# Side-chain changes in a nanobody against a Novosphingobium cupin

The binder covered a surface of helices, strands and loops on a cupin type-2 domain-containing protein from Novosphingobium endophyticum. All structures and binding effects were computed rather than measured, and may be mistaken. Residues were numbered sequentially along each chain, not by an antibody scheme.

Target sequence: MPRSDALDFPRGGIQARYIELPKDELLAVYLQQGIPGHDAQGFHRTGTLDLVLLLEGRLRLLLDEGEVVLEPGDVVVQRDTNHAWRAGDDPARCFVVVSRPEDLP

Starting nanobody: QVQLQESGGGLVQAGGSLRLSCAASGTEPDVNMEGWYRQAPGKERELVAGIIHYEGTAYADSVKSRFTISRDNAKNTVYLQMNSLKPEDTAVYYCAAIDDDFFIEAYWGQGTQVTVSS

The predicted pose of the binder on its target:
Amino acid sequence: MPRSDALDFPRGGIQARYIELPKDELLAVYLQQGIPGHDAQGFHRTGTLDLVLLLEGRLRLLLDEGEVVLEPGDVVVQRDTNHAWRAGDDPARCFVVVSRPEDLP
Amino acid sequence: QVQLQESGGGLVQAGGSLRLSCAASGTEPDVNMEGWYRQAPGKERELVAGIIHYEGTAYADSVKSRFTISRDNAKNTVYLQMNSLKPEDTAVYYCAAIDDDFFIEAYWGQGTQVTVSS
Repeated sequence: MPRSDALDFPRGGIQARYIELPKDELLAVYLQQGIPGHDAQGFHRTGTLDLVLLLEGRLRLLLDEGEVVLEPGDVVVQRDTNHAWRAGDDPARCFVVVSRPEDLP
Repeated sequence: QVQLQESGGGLVQAGGSLRLSCAASGTEPDVNMEGWYRQAPGKERELVAGIIHYEGTAYADSVKSRFTISRDNAKNTVYLQMNSLKPEDTAVYYCAAIDDDFFIEAYWGQGTQVTVSS
């Protein structure tokens, strides 16, 4: 898989925002259309360090080997992995920080 | 962030028409899927009409031939033309967008009430 072309800020830059990740039913509809940079299950690799704080709902971070399950209040740091997110039956609301460190490709 | 602003809802008699508008603003205009959803009292939110940037348009069976979704790219605005309205179309209508930059993210408008009276 190629790296995502969505990265449009310089190395050392940081973006932070609140987001809503769609519930699995909506995600599946979107993924069926074919999304550049993602596989059919929504796995992608962004060349970023992502800090994700779950505020509401449930969230799974899927990795090539295994997964991480988050409850509200949990934080995970994704370090340039091939990964996918799953909110399950309800949307997940998160606060996220995305960084492109100078020591990643 | 994408911000969505709906307008055009209101009260209309059965057989009438309404046109809903959803204006998108924010730092990323590259939304890949836009659509209209509705939620009637006591029911789950359902897709009404969607624009799929790579595959055209989709409609719920209950609104086919009566509703038309369209987009004005210059105004970054999505419209839902609703004709031959029925009381069962009464609901809050929500504009939605999917952005797939770093995350696959859903954005929603605040909703606009559509009420169709007999």

The binder's CDR3 supplied most of the initial interface, reaching target strand residues from R17 to V98. Its CDR1 and CDR2 lay against the helical stretch around target Y30 and Q33.

## D to W at position 101

The variant's predicted grip on the target loosened sharply. Binder D101, in CDR3, had only grazed target S4, and with tryptophan no reliable pose emerged. The loop may have been unable to accommodate the bulky ring.

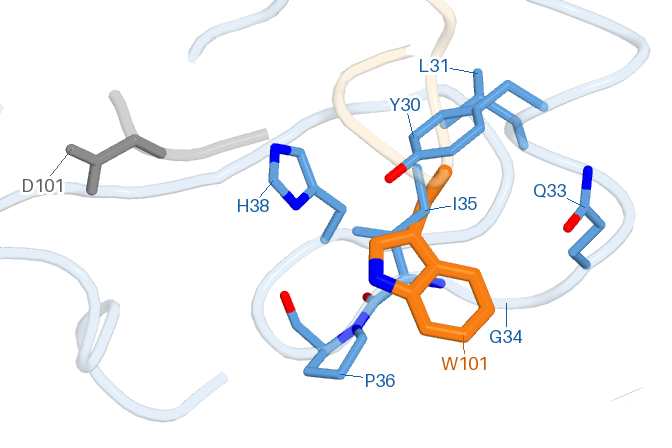
D to W at position 101, overlaid on the earlier pose near target Y30, I35 and H38, with the old side chain gray, the new one orange and target residues blue. Each close-up shows one of several predicted models, with close polar atoms joined by dashes; only those that persist from model to model count as bonds in the text.

## F to K at position 102 and E to N at position 105

In silico, these CDR3 changes greatly lowered affinity. Binder F102 had packed against target L7, F9, T48 and V98, while binder E105 had formed a salt bridge with target R17 and rested on I19. The variant, lacking both ring and acid, had no dependable pose, and the two effects could not be separated.

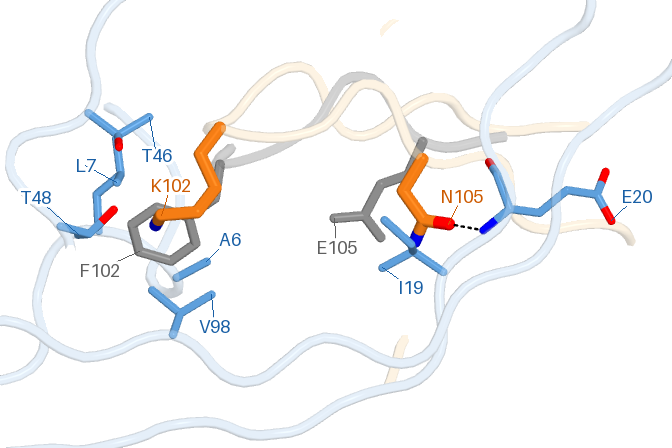
F to K at position 102 and E to N at position 105, with target L7, I19, T48 and V98.

## E to I at position 105

Bearing isoleucine here, the binder was predicted to bind far less strongly. Its placement became uncertain. Isoleucine could in principle pack against target I19 but cannot pair with R17, suggesting that hydrophobic contact was no substitute for the salt bridge.

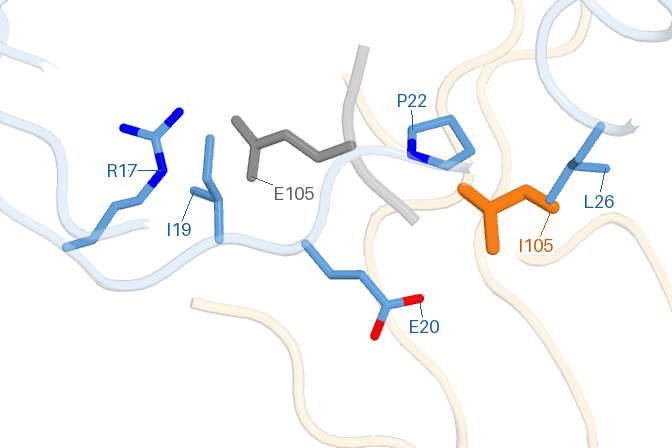
E to I at position 105, overlaid on the earlier pose beside target R17 and I19.

## H to T at position 53

With this CDR2 change, the variant roughly matched the running best in predicted binding. Binder H53 had made no stable contact and threonine merely brushed target R3, so little was gained or lost. Histidine was retained.

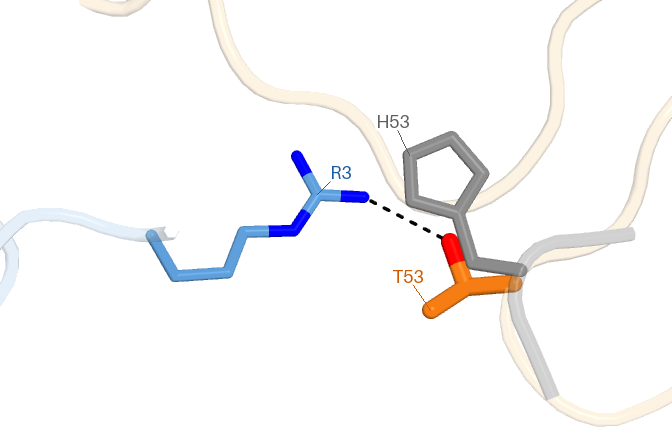
H to T at position 53 near target R3, with the old binder overlaid on the new pose.

## F to Y at position 102 and E to N at position 105

The modelled grip weakened greatly. Tyrosine preserved an aromatic ring at binder position 102, yet no credible pose was found. Removal of the acid facing target R17, shared with the lysine pairing, was a plausible cause, although this trial did not isolate it.

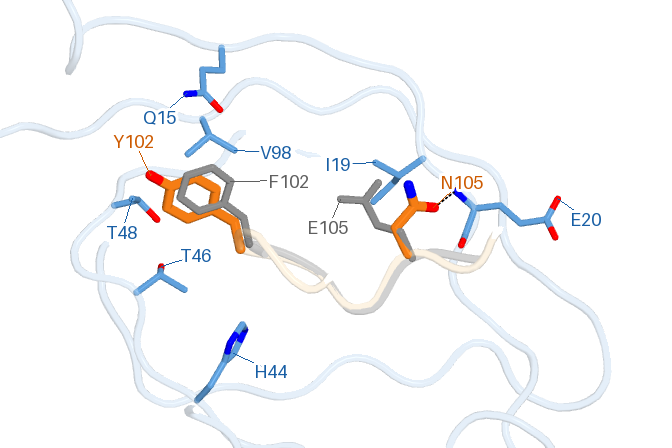
F to Y at position 102 and E to N at position 105, with target I19, E20, T48 and V98.

## I to N at position 52 and E to N at position 105

Computed affinity fell with this pair. In the binder's CDR2, N52 lost the packing that isoleucine had made on target Q33, and in CDR3, N105 barely reached target E20. The pose shifted, and binder N32 and I98 left target Y30 and L26, respectively. Binder D99 took over the salt bridge to target R17, which perhaps limited the damage.

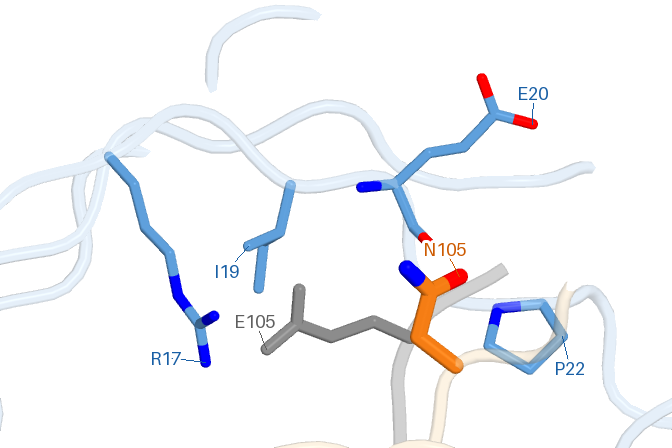
E to N at position 105, with target R17, I19 and E20.

## D to N at position 101 and F to M at position 103

Carrying both changes, the binder was expected to bind much more weakly. No trustworthy pose remained. Binder F103 had sat among target I19, L21, D50, V52, W85, V96 and V98, a largely hydrophobic pocket that flexible methionine might fill less well. The simultaneous loss of charge at binder position 101 could also have contributed.

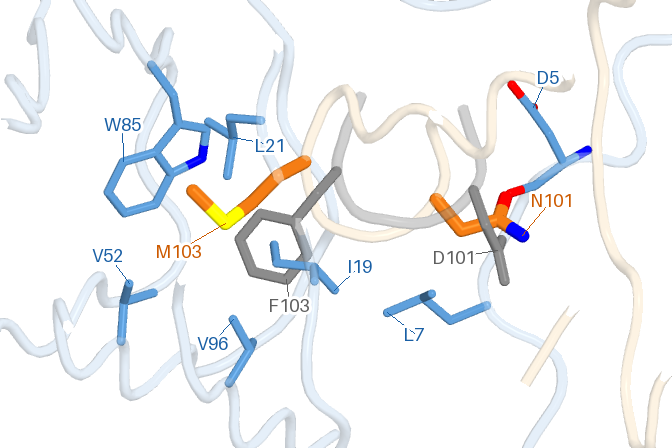
F to M at position 103 and D to N at position 101, with target L7, I19, V52 and W85.

## E to K at position 105

The running best remained the better predicted binder. Lysine replaced the partner of target R17 with a like charge, and the pose could not be established. The decline was nevertheless smaller than with isoleucine, so loss of the acid explained the results better than repulsion did.

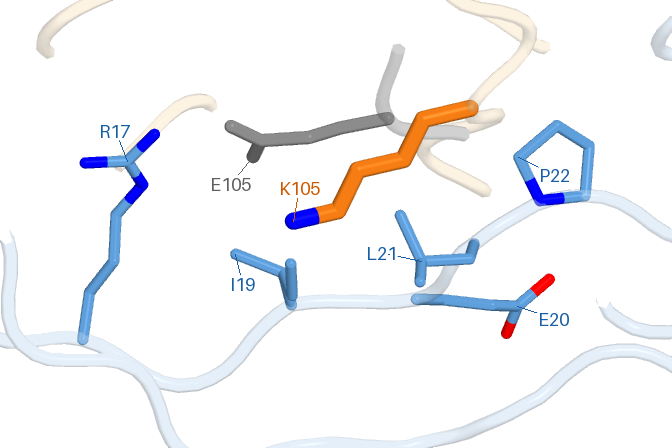
E to K at position 105, overlaid on the earlier pose beside target R17, I19 and E20.

## Y to K at position 54 and A to L at position 106

The predicted grip tightened, and this variant became the running best. In CDR3, binder L106 kept alanine's backbone hydrogen bond to target E20 and its packing on P22, while the longer side chain added packing on E20 and L26. Binder I52 also gained contact with target V29. Neither residue at CDR2 position 54 touched the target steadily, making leucine the likelier contributor, though it was not tested alone.

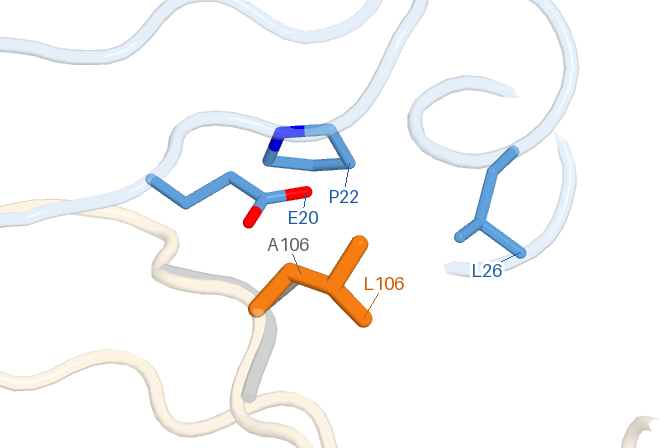
A to L at position 106, with target E20, P22 and L26.

## A to K at position 58

In silico, this CDR2 change raised affinity, and it was carried forward with K54 and L106. Neither alanine nor lysine made a lasting contact with the target, so the contacts did not explain the gain.

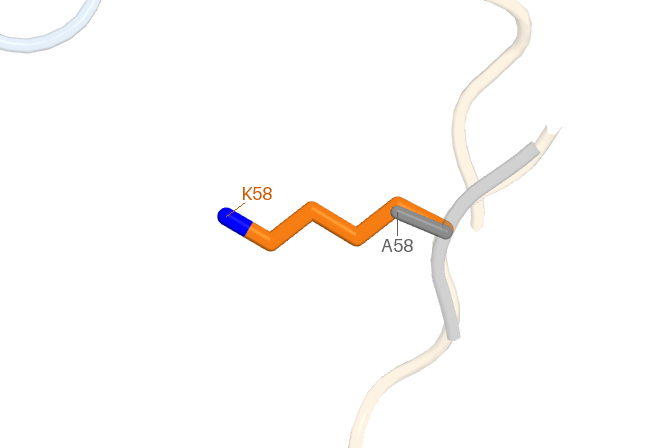
A to K at position 58, with no target residue close enough to be drawn.

## I to N at position 52

With asparagine here, the binder was modelled as binding far less strongly. Binder I52 had packed on target V29 and Q33, whereas N52 only skimmed Q33. The pose moved, and binder M33 lost target L26 and V29. A nonpolar side chain apparently helped seat the binder against this helical surface.

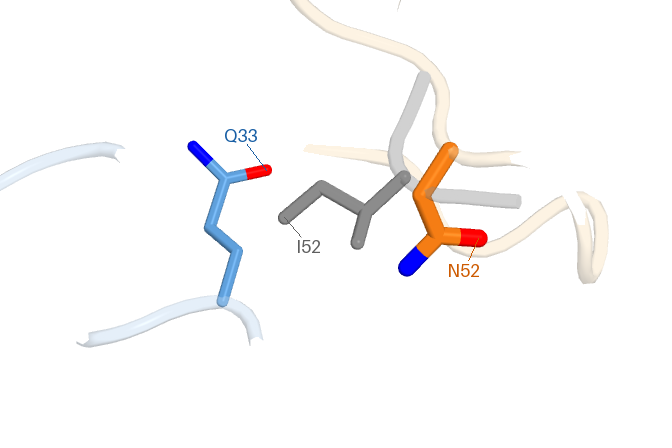
I to N at position 52 near target Q33, with the old binder overlaid on the new pose.

## D to T at position 101

The running best outperformed this variant in predicted binding. Binder D101 had lightly touched target R17, and threonine instead grazed A6 and T46. Binder M33 and I52 both lost target V29, although binder D100 and I104 gained packing on target Y30 and P22, respectively. Since tryptophan had also fared poorly, aspartate may have mattered through its charge or the loop's shape.

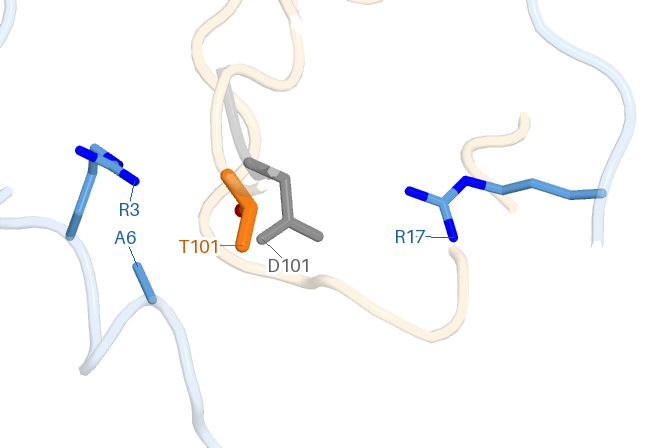
D to T at position 101, with target R3, A6 and R17.

## M to V at position 33

The computed grip loosened. Binder M33, in CDR1, had lain across target L26, V29 and Y30, while valine made no steady contact. Although also hydrophobic, it was probably too short to reach this patch.

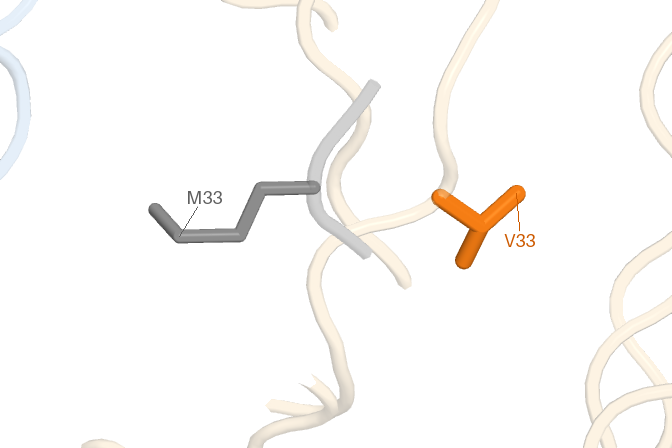
M to V at position 33, with the old binder overlaid on the new pose and no target residue close enough to be drawn.

## F to Y at position 102 and I to F at position 104

Together, these CDR3 changes lowered predicted affinity. Binder Y102 kept target T48, traded Q15 and V98 for L7, and formed a backbone hydrogen bond to H44. Binder F104 added target P22 and L31 to isoleucine's contacts with L27, Y30 and H38. However, binder M33, I98 and F103 lost target V29, P22 and L21, respectively. The extra bulk may have displaced neighbouring side chains, but neither change could be singled out.

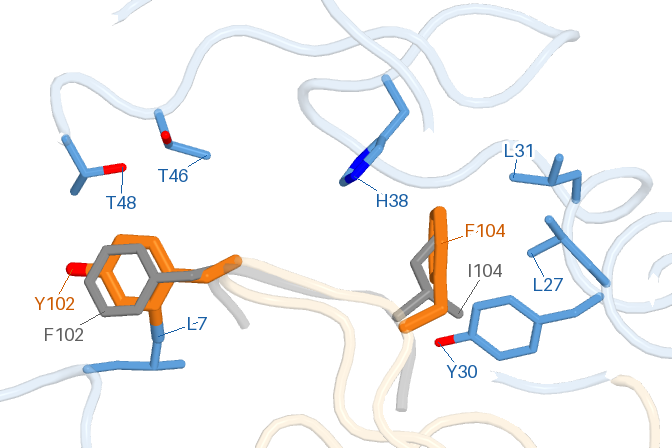
I to F at position 104 and F to Y at position 102, with target L7, L27, Y30 and T48.

## E to N at position 105

Bearing this change alone, the binder was predicted to bind much less strongly. Binder N105 stayed on target I19 and hydrogen-bonded to the E20 backbone, but the R17 salt bridge disappeared. The pose shifted, pulling binder M33 and I52 off target V29. A neutral hydrogen bond apparently could not replace the charge pair.

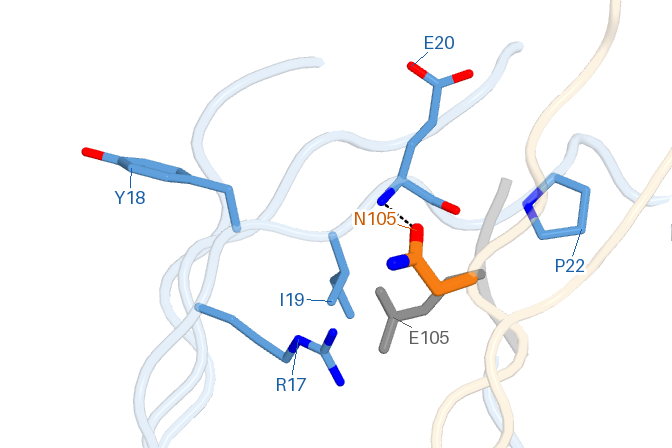
E to N at position 105, with target R17, I19 and E20.

## F to W at position 103

The running best was by far the stronger binder in the model. Binder W103 retained target I19, W85, V96 and V98 but lost L21, D50 and V52. The larger ring probably could not settle into the pocket as phenylalanine had.

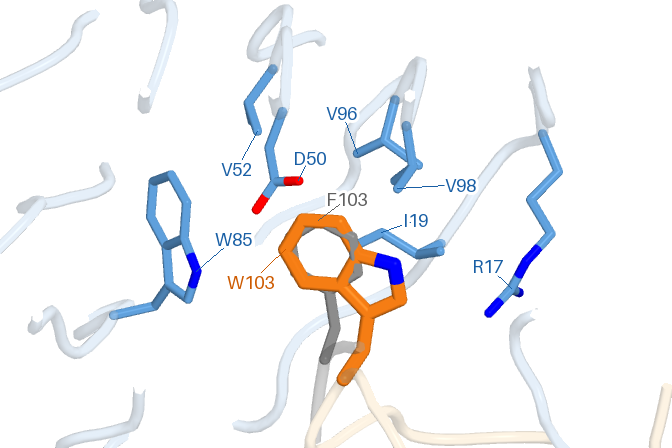
F to W at position 103, with target I19, D50, V52, W85 and V96.

## The resulting design and the target's preferences

The best design combined Y to K at position 54, A to K at position 58 and A to L at position 106. Its predicted binding was far better than the starting nanobody's, and its interface was modelled with moderate confidence.

Final nanobody: QVQLQESGGGLVQAGGSLRLSCAASGTEPDVNMEGWYRQAPGKERELVAGIIHKEGTKYADSVKSRFTISRDNAKNTVYLQMNSLKPEDTAVYYCAAIDDDFFIELYWGQGTQVTVSS

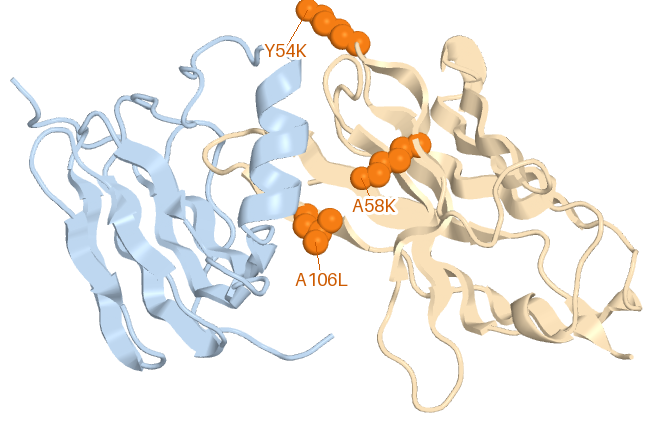
The final complex, with the target pale blue, the binder pale orange and side chains differing from the start shown as orange spheres.

The predictions favored a binder with phenylalanine at 103, in the pocket around target V52 and W85, and glutamate at 105, opposite target R17. Against the target's helical surface from L26 to Q33, they favored long or branched nonpolar side chains: methionine at binder position 33, isoleucine at 52 and, on evidence from a paired change, leucine at 106. Binder L106 and framework W108 also hydrogen-bonded to target E20. Binder F102 and I104 were best retained, though they were varied only in pairs. D101 and K58 were preferred for less clear reasons, and K54 was never assessed alone.

The changes to avoid, by these predictions, were removing the acid at binder position 105 or 101, enlarging the ring at 103, shortening the side chain at 33 and placing a polar one at 52.